# Mutations in a minibinder against a (+)-neomenthol dehydrogenase-like protein

The target was a (+)-neomenthol dehydrogenase-like protein from Mesangiospermae.

Target sequence: MEEAICRPTSKRIAVVTGANKGIGLEIVKQLASNGVMVLLTARDVKRGTEAVEKLKESGFSDVVFHQLDVADTSSIASLADFIKTQFGKLDILVNNAAILGIIVDLQHLDSSTKESMEQSGA

Starting binder sequence: SKTMVFVIIRVRTKGDPEVVKAIAERIAREFGATTHVDYLEDDEGAYHVDFIFGVDSEATGERIVREFKRRNPDPEYPPGAIQIVTFLV

Here is the predicted structure of the unmutated complex.
């Protein structure tokens, strides 16, 4: 069921990909808390819809879901048409799937670092 | 209009992921940053731990990166190992 959302607003409009969990979801929360209208996108409609529902229950009102599968040209076109129709602009694109860092291996924590962390953690 | 900056670090550990989380939380307190930490066990029994720090300037984000590297000097940090992402909101 598509919800019609027409928001002629001065708010910045953001899209976050892969945003139903993890770092993507946290970015959605932070942007929405700072006056940005955020499209939370995910490939899985159910997980994405549930994520938006939970955010709205937590008091984030400027979040909407839209399905996106970056490997599906039709899905990309659908999102682009939605943004054009509902907002007329896109200000911020967070391609969370492309926010990939090198994983740093912490196999050998230094004893003095560990002690400092434990002392600070108290 | 204001600036939002995120520092994103991803680590892998076979140790206790709560120790890694404590590192993130200590750094956040030192720099007045928000932080969020997620982790997930992989199929080899190690944990992939994701940190995100929220700050209001790139300068503070760069200070966090320098401090993280100072405390963890053994790994090489190739370009992209730690990401700073900036938005004007």

All structures and binding outcomes described here were predicted computationally, and none was measured in an assay.

## The third strand and a peripheral loop

The mutation I52N, in the binder's third strand, weakened the modelled interaction relative to the starting design. Ile52 had rested against Ile23, Glu26 and Ile27 of a target helix, whereas the asparagine variant could not be placed reliably. A polar amide was probably a poor partner for the two target isoleucines. The starting design remained the running best.

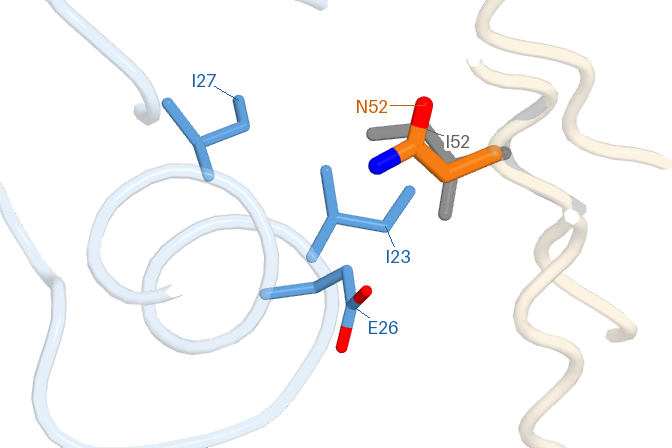
I52N overlaid on the earlier pose, with the old side chain in gray, the new one in orange, and target Ile23, Glu26 and Ile27 in blue. Only one of the repeated predictions is pictured each time, with dashes for its possible hydrogen bonds; the text follows the consensus of the predictions, so the two can differ.

G80Q, in a binder loop, left predicted affinity about the same and was not kept. Gly80 had only grazed target Leu100 and Ile102. The binder shifted, but the longer glutamine found no lasting partner, which suggested that this position contributed little.

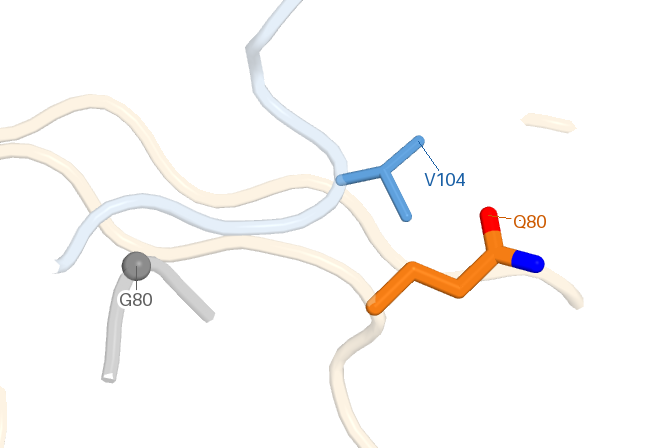
G80Q near target Val104, with the earlier binder overlaid on the new pose.

With F51V, in the third strand, the modelled interface improved, and this design became the running best. Phe51 had made marginal contact with target Ile23, and the valine had no consistent contact. The benefit was therefore probably indirect: the binder settled differently, and its Arg10 gained a hydrogen bond to target Asn96.

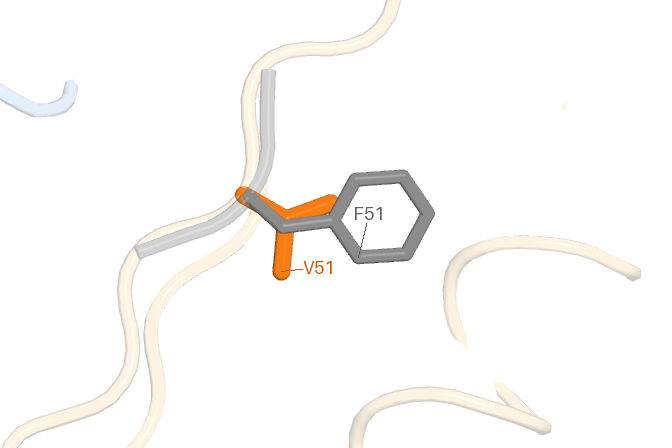
F51V, with the earlier binder overlaid on the new pose.

## The sheet facing target Asn96 and the neighbouring helix

R10W, in the first strand, was expected to reduce affinity and was set aside. The arginine's hydrogen bond to target Asn96 gave way to packing between the tryptophan and target Leu100. The nonpolar contact apparently did not compensate for the polar one.

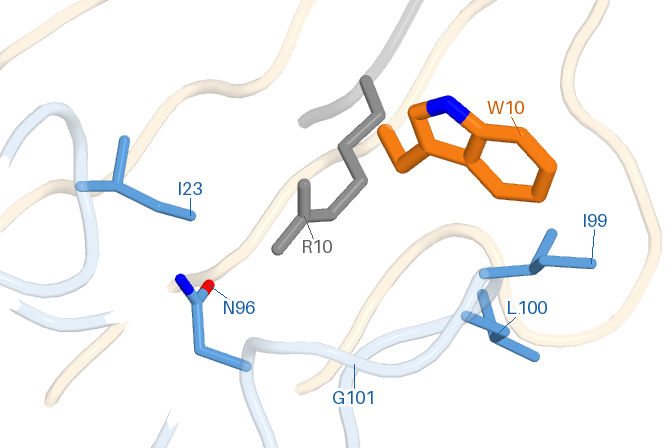
R10W among target Ile23, Asn96, Ile99, Leu100 and Gly101.

The modelled interface deteriorated sharply with D50M, in the third strand. Asp50 had lain against target Ile23, which the methionine scarcely reached. The binder also moved, and its Arg10 lost the hydrogen bond to target Asn96. The negatively charged aspartate, which was retained, may have helped to orient that arginine.

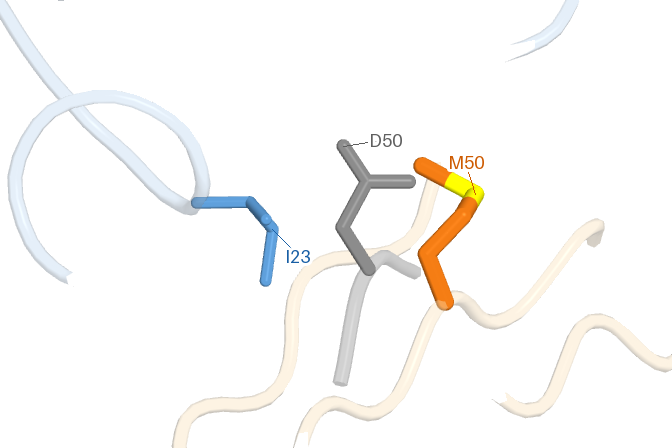
D50M beside target Ile23.

A design combining F6Q, H36T and T86N, in the first, second and fourth strands, gave a much weaker modelled interaction than the running best. Phe6 had packed against target Ile27 and Gln30, and His36 against target Ile23 and Glu26, while Thr86 had no regular partner. No dependable pose emerged for the variant. Removing two rings from the target helix was a plausible cause, although the three effects could not be separated.

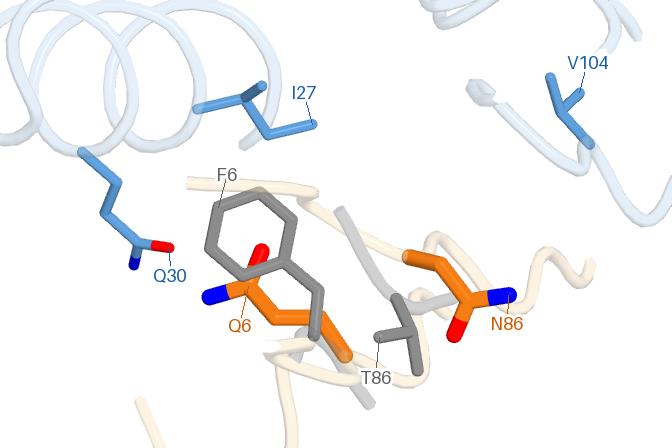
F6Q and T86N, shown with target Ile27, Gln30 and Val104.

Together, R10K, G54T and T86S strengthened the modelled interaction, and all three were carried forward. Lys10 lacked the arginine's bond to target Asn96 and only brushed target Ile23. In the third strand, Thr54 reached target Gln30, where glycine had offered no side chain, while position 86 still made no steady contact. Binder Phe6 also gained contact with target Leu31. Fuller coverage of the helix may have explained the gain, but no single mutation could be credited.

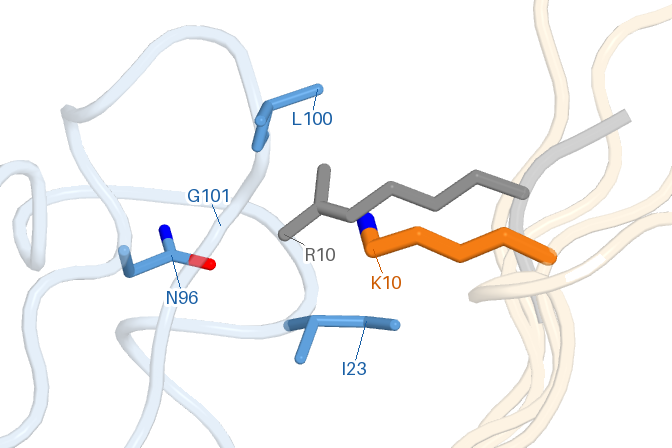
R10K with target Ile23, Asn96, Leu100 and Gly101.

## The second and fourth strands

L88V, in the fourth strand, made no appreciable difference to predicted affinity, so leucine stayed. Both residues formed a hydrogen bond to target Arg12 through their backbone, which requires no particular side chain. New contacts between binder His36 and target Ile23, and between binder Asp38 and target Gly22, brought no evident benefit.

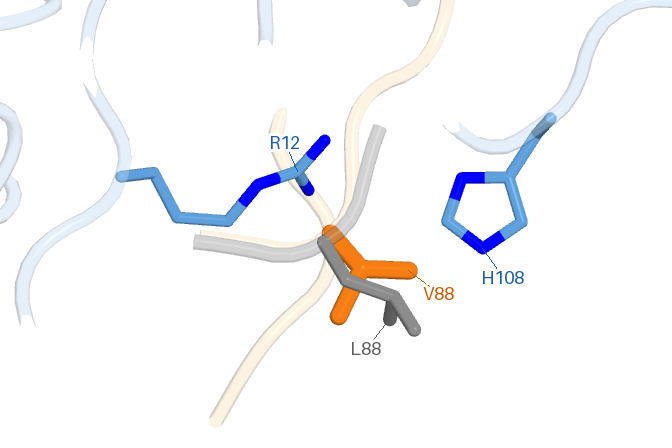
L88V with target Arg12 and His108.

In the second strand, H36S made the modelled interaction weaker and was not retained. Serine, like histidine, lay against target Glu26, so the contacts did not explain the result. The larger imidazole ring may simply have covered the glutamate more fully.

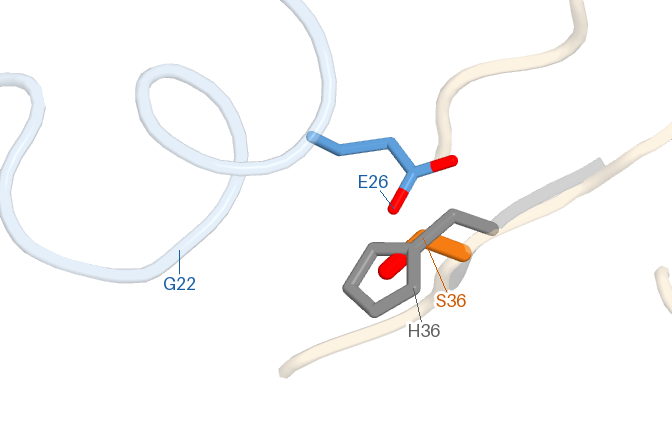
H36S beside target Gly22 and Glu26.

## The target helix from Gly22 to Asn34

I52L was expected to enhance affinity greatly, and this design became the running best. In the preceding best, Ile52 had touched target Glu26 and Ile27, and the leucine reached target Ile23 as well. As the pose adjusted, binder Ile8 met target Ile27, and binder Lys10 formed hydrogen bonds to the backbone and side chain of target Asn96. Leucine branches farther from the backbone than isoleucine, a shape that may have seated the whole sheet more snugly.

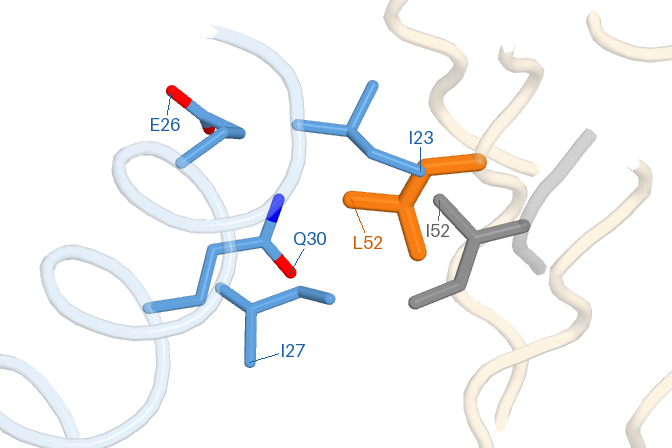
I52L against target Ile23, Glu26, Ile27 and Gln30.

When F6L, T54Y and Q83N were introduced together, the modelled interface deteriorated severely, and none was kept. Phe6 had spanned target Ile27, Gln30, Leu31 and Val94, but leucine retained only Ile27. Tyr54 lay against target Glu26 and Gln30 without the threonine's hydrogen bond to Gln30. In the fourth strand, the shorter Asn83 lost the glutamine's bond to the backbone of target Asn95. The displaced binder made new contacts, including with target Gly101 and Ile103, which apparently could not offset the combined losses.

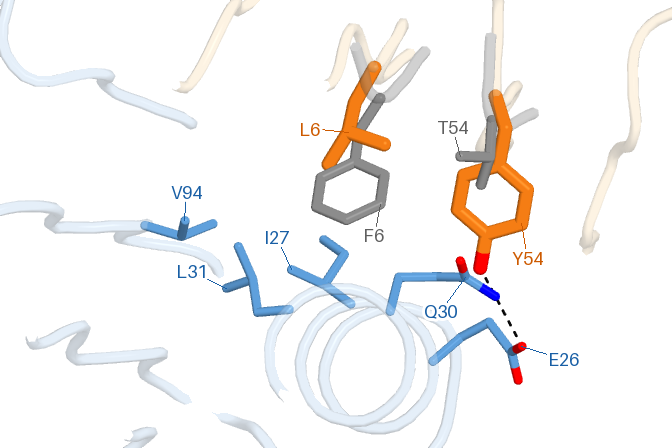
F6L and T54Y with target Glu26, Ile27, Gln30, Leu31 and Val94.

The charge reversal K2D, at the start of the first strand, left the modelled interaction essentially unchanged and was not adopted. The lysine had donated a hydrogen bond to target Asn34, whereas the aspartate had no stable partner in the shifted pose. That peripheral bond thus appeared dispensable.

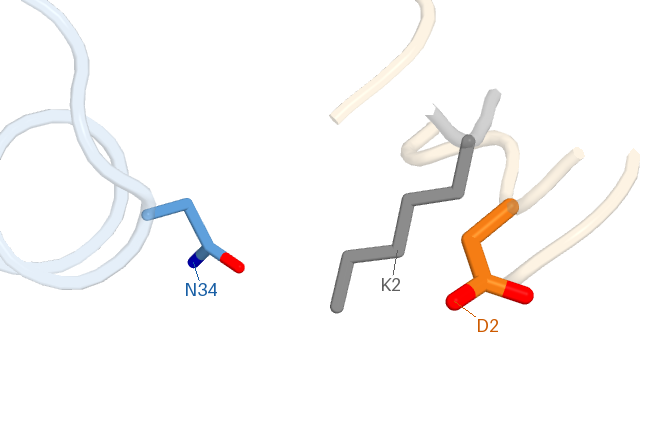
K2D near target Asn34.

D50V weakened the modelled interaction substantially, and aspartate again stayed. Valine preserved the contact with target Ile23, but the binder moved: its Ile8 left target Ile27, and its Lys10 lost the hydrogen bonds to target Asn96. Some packing was gained elsewhere. Both nonpolar replacements of Asp50 had thus broken the link from binder position 10 to target Asn96, consistent with a carboxylate that positioned the basic side chain.

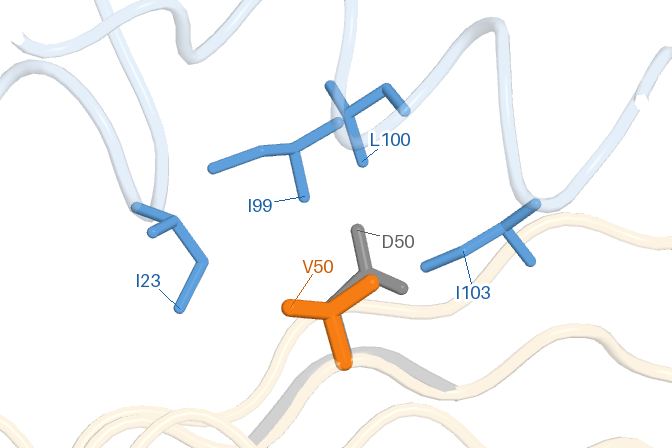
D50V with target Ile23, Ile99, Leu100 and Ile103, with the earlier binder overlaid on the new pose.

The combination of M4I, H36Y and A46G was expected to reduce affinity relative to the running best. In the first strand, Ile4 kept the methionine's contact with target Asn34 but not with Gln30. Tyr36 spread across target Gly22, Ile23 and Glu26 in an altered pose, yet lacked the hydrogen bond that histidine now made to Glu26. Position 46, in the third strand, had no persistent contact before or after. Either lost interaction, or the flexibility of glycine, could have contributed.

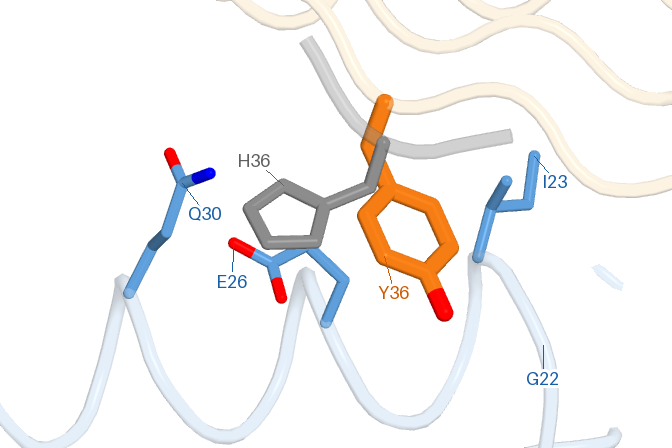
H36Y with target Gly22, Ile23, Glu26 and Gln30.

## The nonpolar core and the edge at target Arg12

Predicted affinity held roughly level with F6Y, F87Y and L88S, which were not carried forward. Tyr6 kept the phenylalanine's helix contacts but lost target Val94, which binder Val85 picked up as the pose changed. Tyr87 still touched target Leu31 and Ile92, and added contact with Val36 and a hydrogen bond to Asn34. Ser88 lost the backbone bond to target Arg12. These gains and losses may have cancelled.

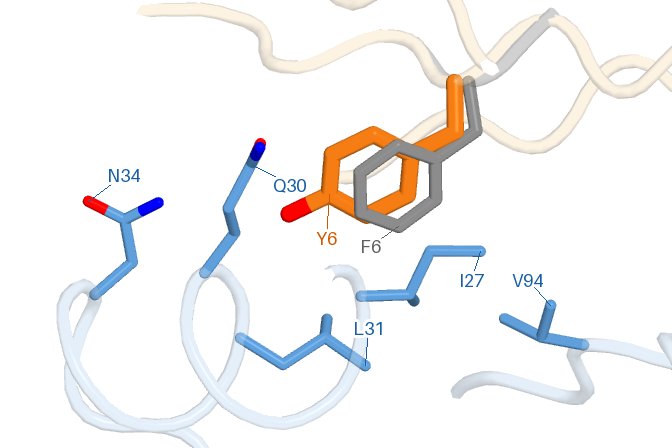
F6Y among target Ile27, Gln30, Leu31, Asn34 and Val94.

The modelled interaction became weaker with L52E, so leucine remained. In a shifted pose, the glutamate still touched target Ile23 and Ile27 but no longer Glu26. A carboxylate was probably costly to bury against isoleucines and may have been repelled by the target glutamate.

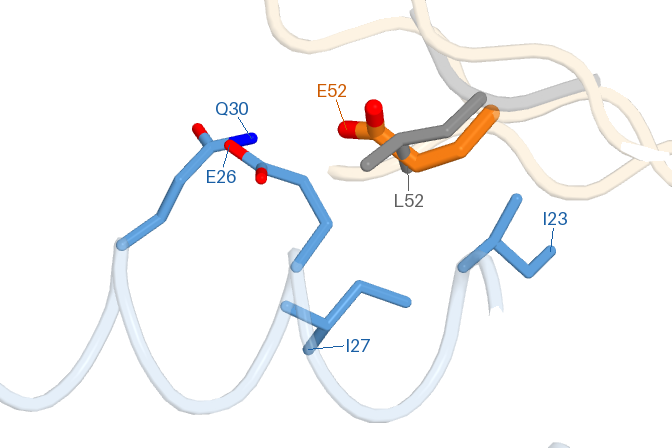
L52E against target Ile23, Glu26, Ile27 and Gln30.

L88I neither improved nor harmed the modelled interface noticeably, and it was not kept. Although the binder moved, the backbone hydrogen bond to target Arg12 persisted, as it had with valine.

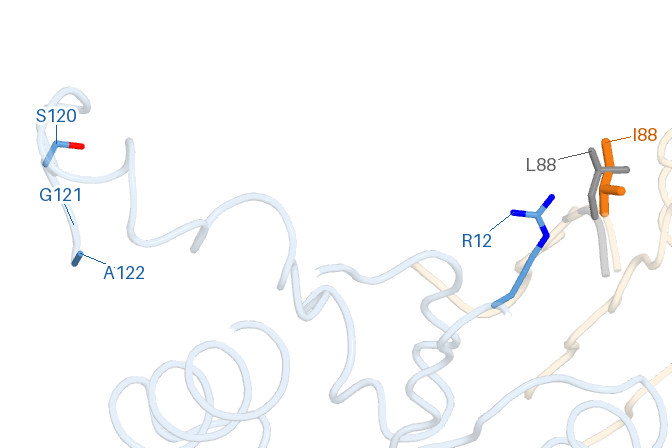
L88I with target Arg12, Ser120, Gly121 and Ala122.

## The interface as a whole

The best design overall carried R10K, F51V, I52L, G54T and T86S. Its interface was predicted with confidence, and its modelled interaction was much stronger than that of the starting design.

Final binder sequence: SKTMVFVIIKVRTKGDPEVVKAIAERIAREFGATTHVDYLEDDEGAYHVDVLFTVDSEATGERIVREFKRRNPDPEYPPGAIQIVSFLV

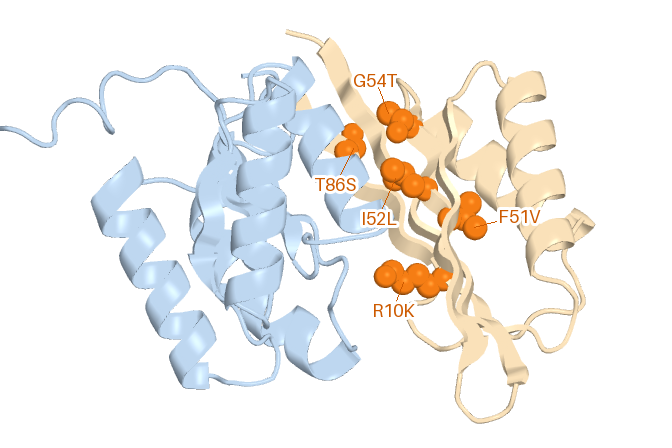
The final complex, with the target in pale blue, the binder in pale orange, and the side chains that differ from the start as orange spheres.

The predictions favored a binder sheet with a nonpolar centre covering target Ile23, Ile27 and Leu31. Leucine was the best residue tried at binder position 52, accompanied by Ile8, Met4 and aromatic rings at positions 6 and 87. Valine was preferred to phenylalanine at position 51, probably through its effect on the pose.

Around this centre, the favored design made hydrogen bonds from binder Lys10, His36, Thr54 and Gln83 to target Asn96, Glu26, Gln30 and the Asn95 backbone, respectively, and it kept aspartate at binder position 50. The evidence for binder positions 4, 6, 54, 83 and 87 was less certain, because they were mutated only in combinations. Positions 2, 80 and 88 tolerated the mutations tried.

The predictions argued against polar or acidic residues at binder position 52, tryptophan at 10, serine at 36 and, most strongly among single mutations, nonpolar replacements of Asp50.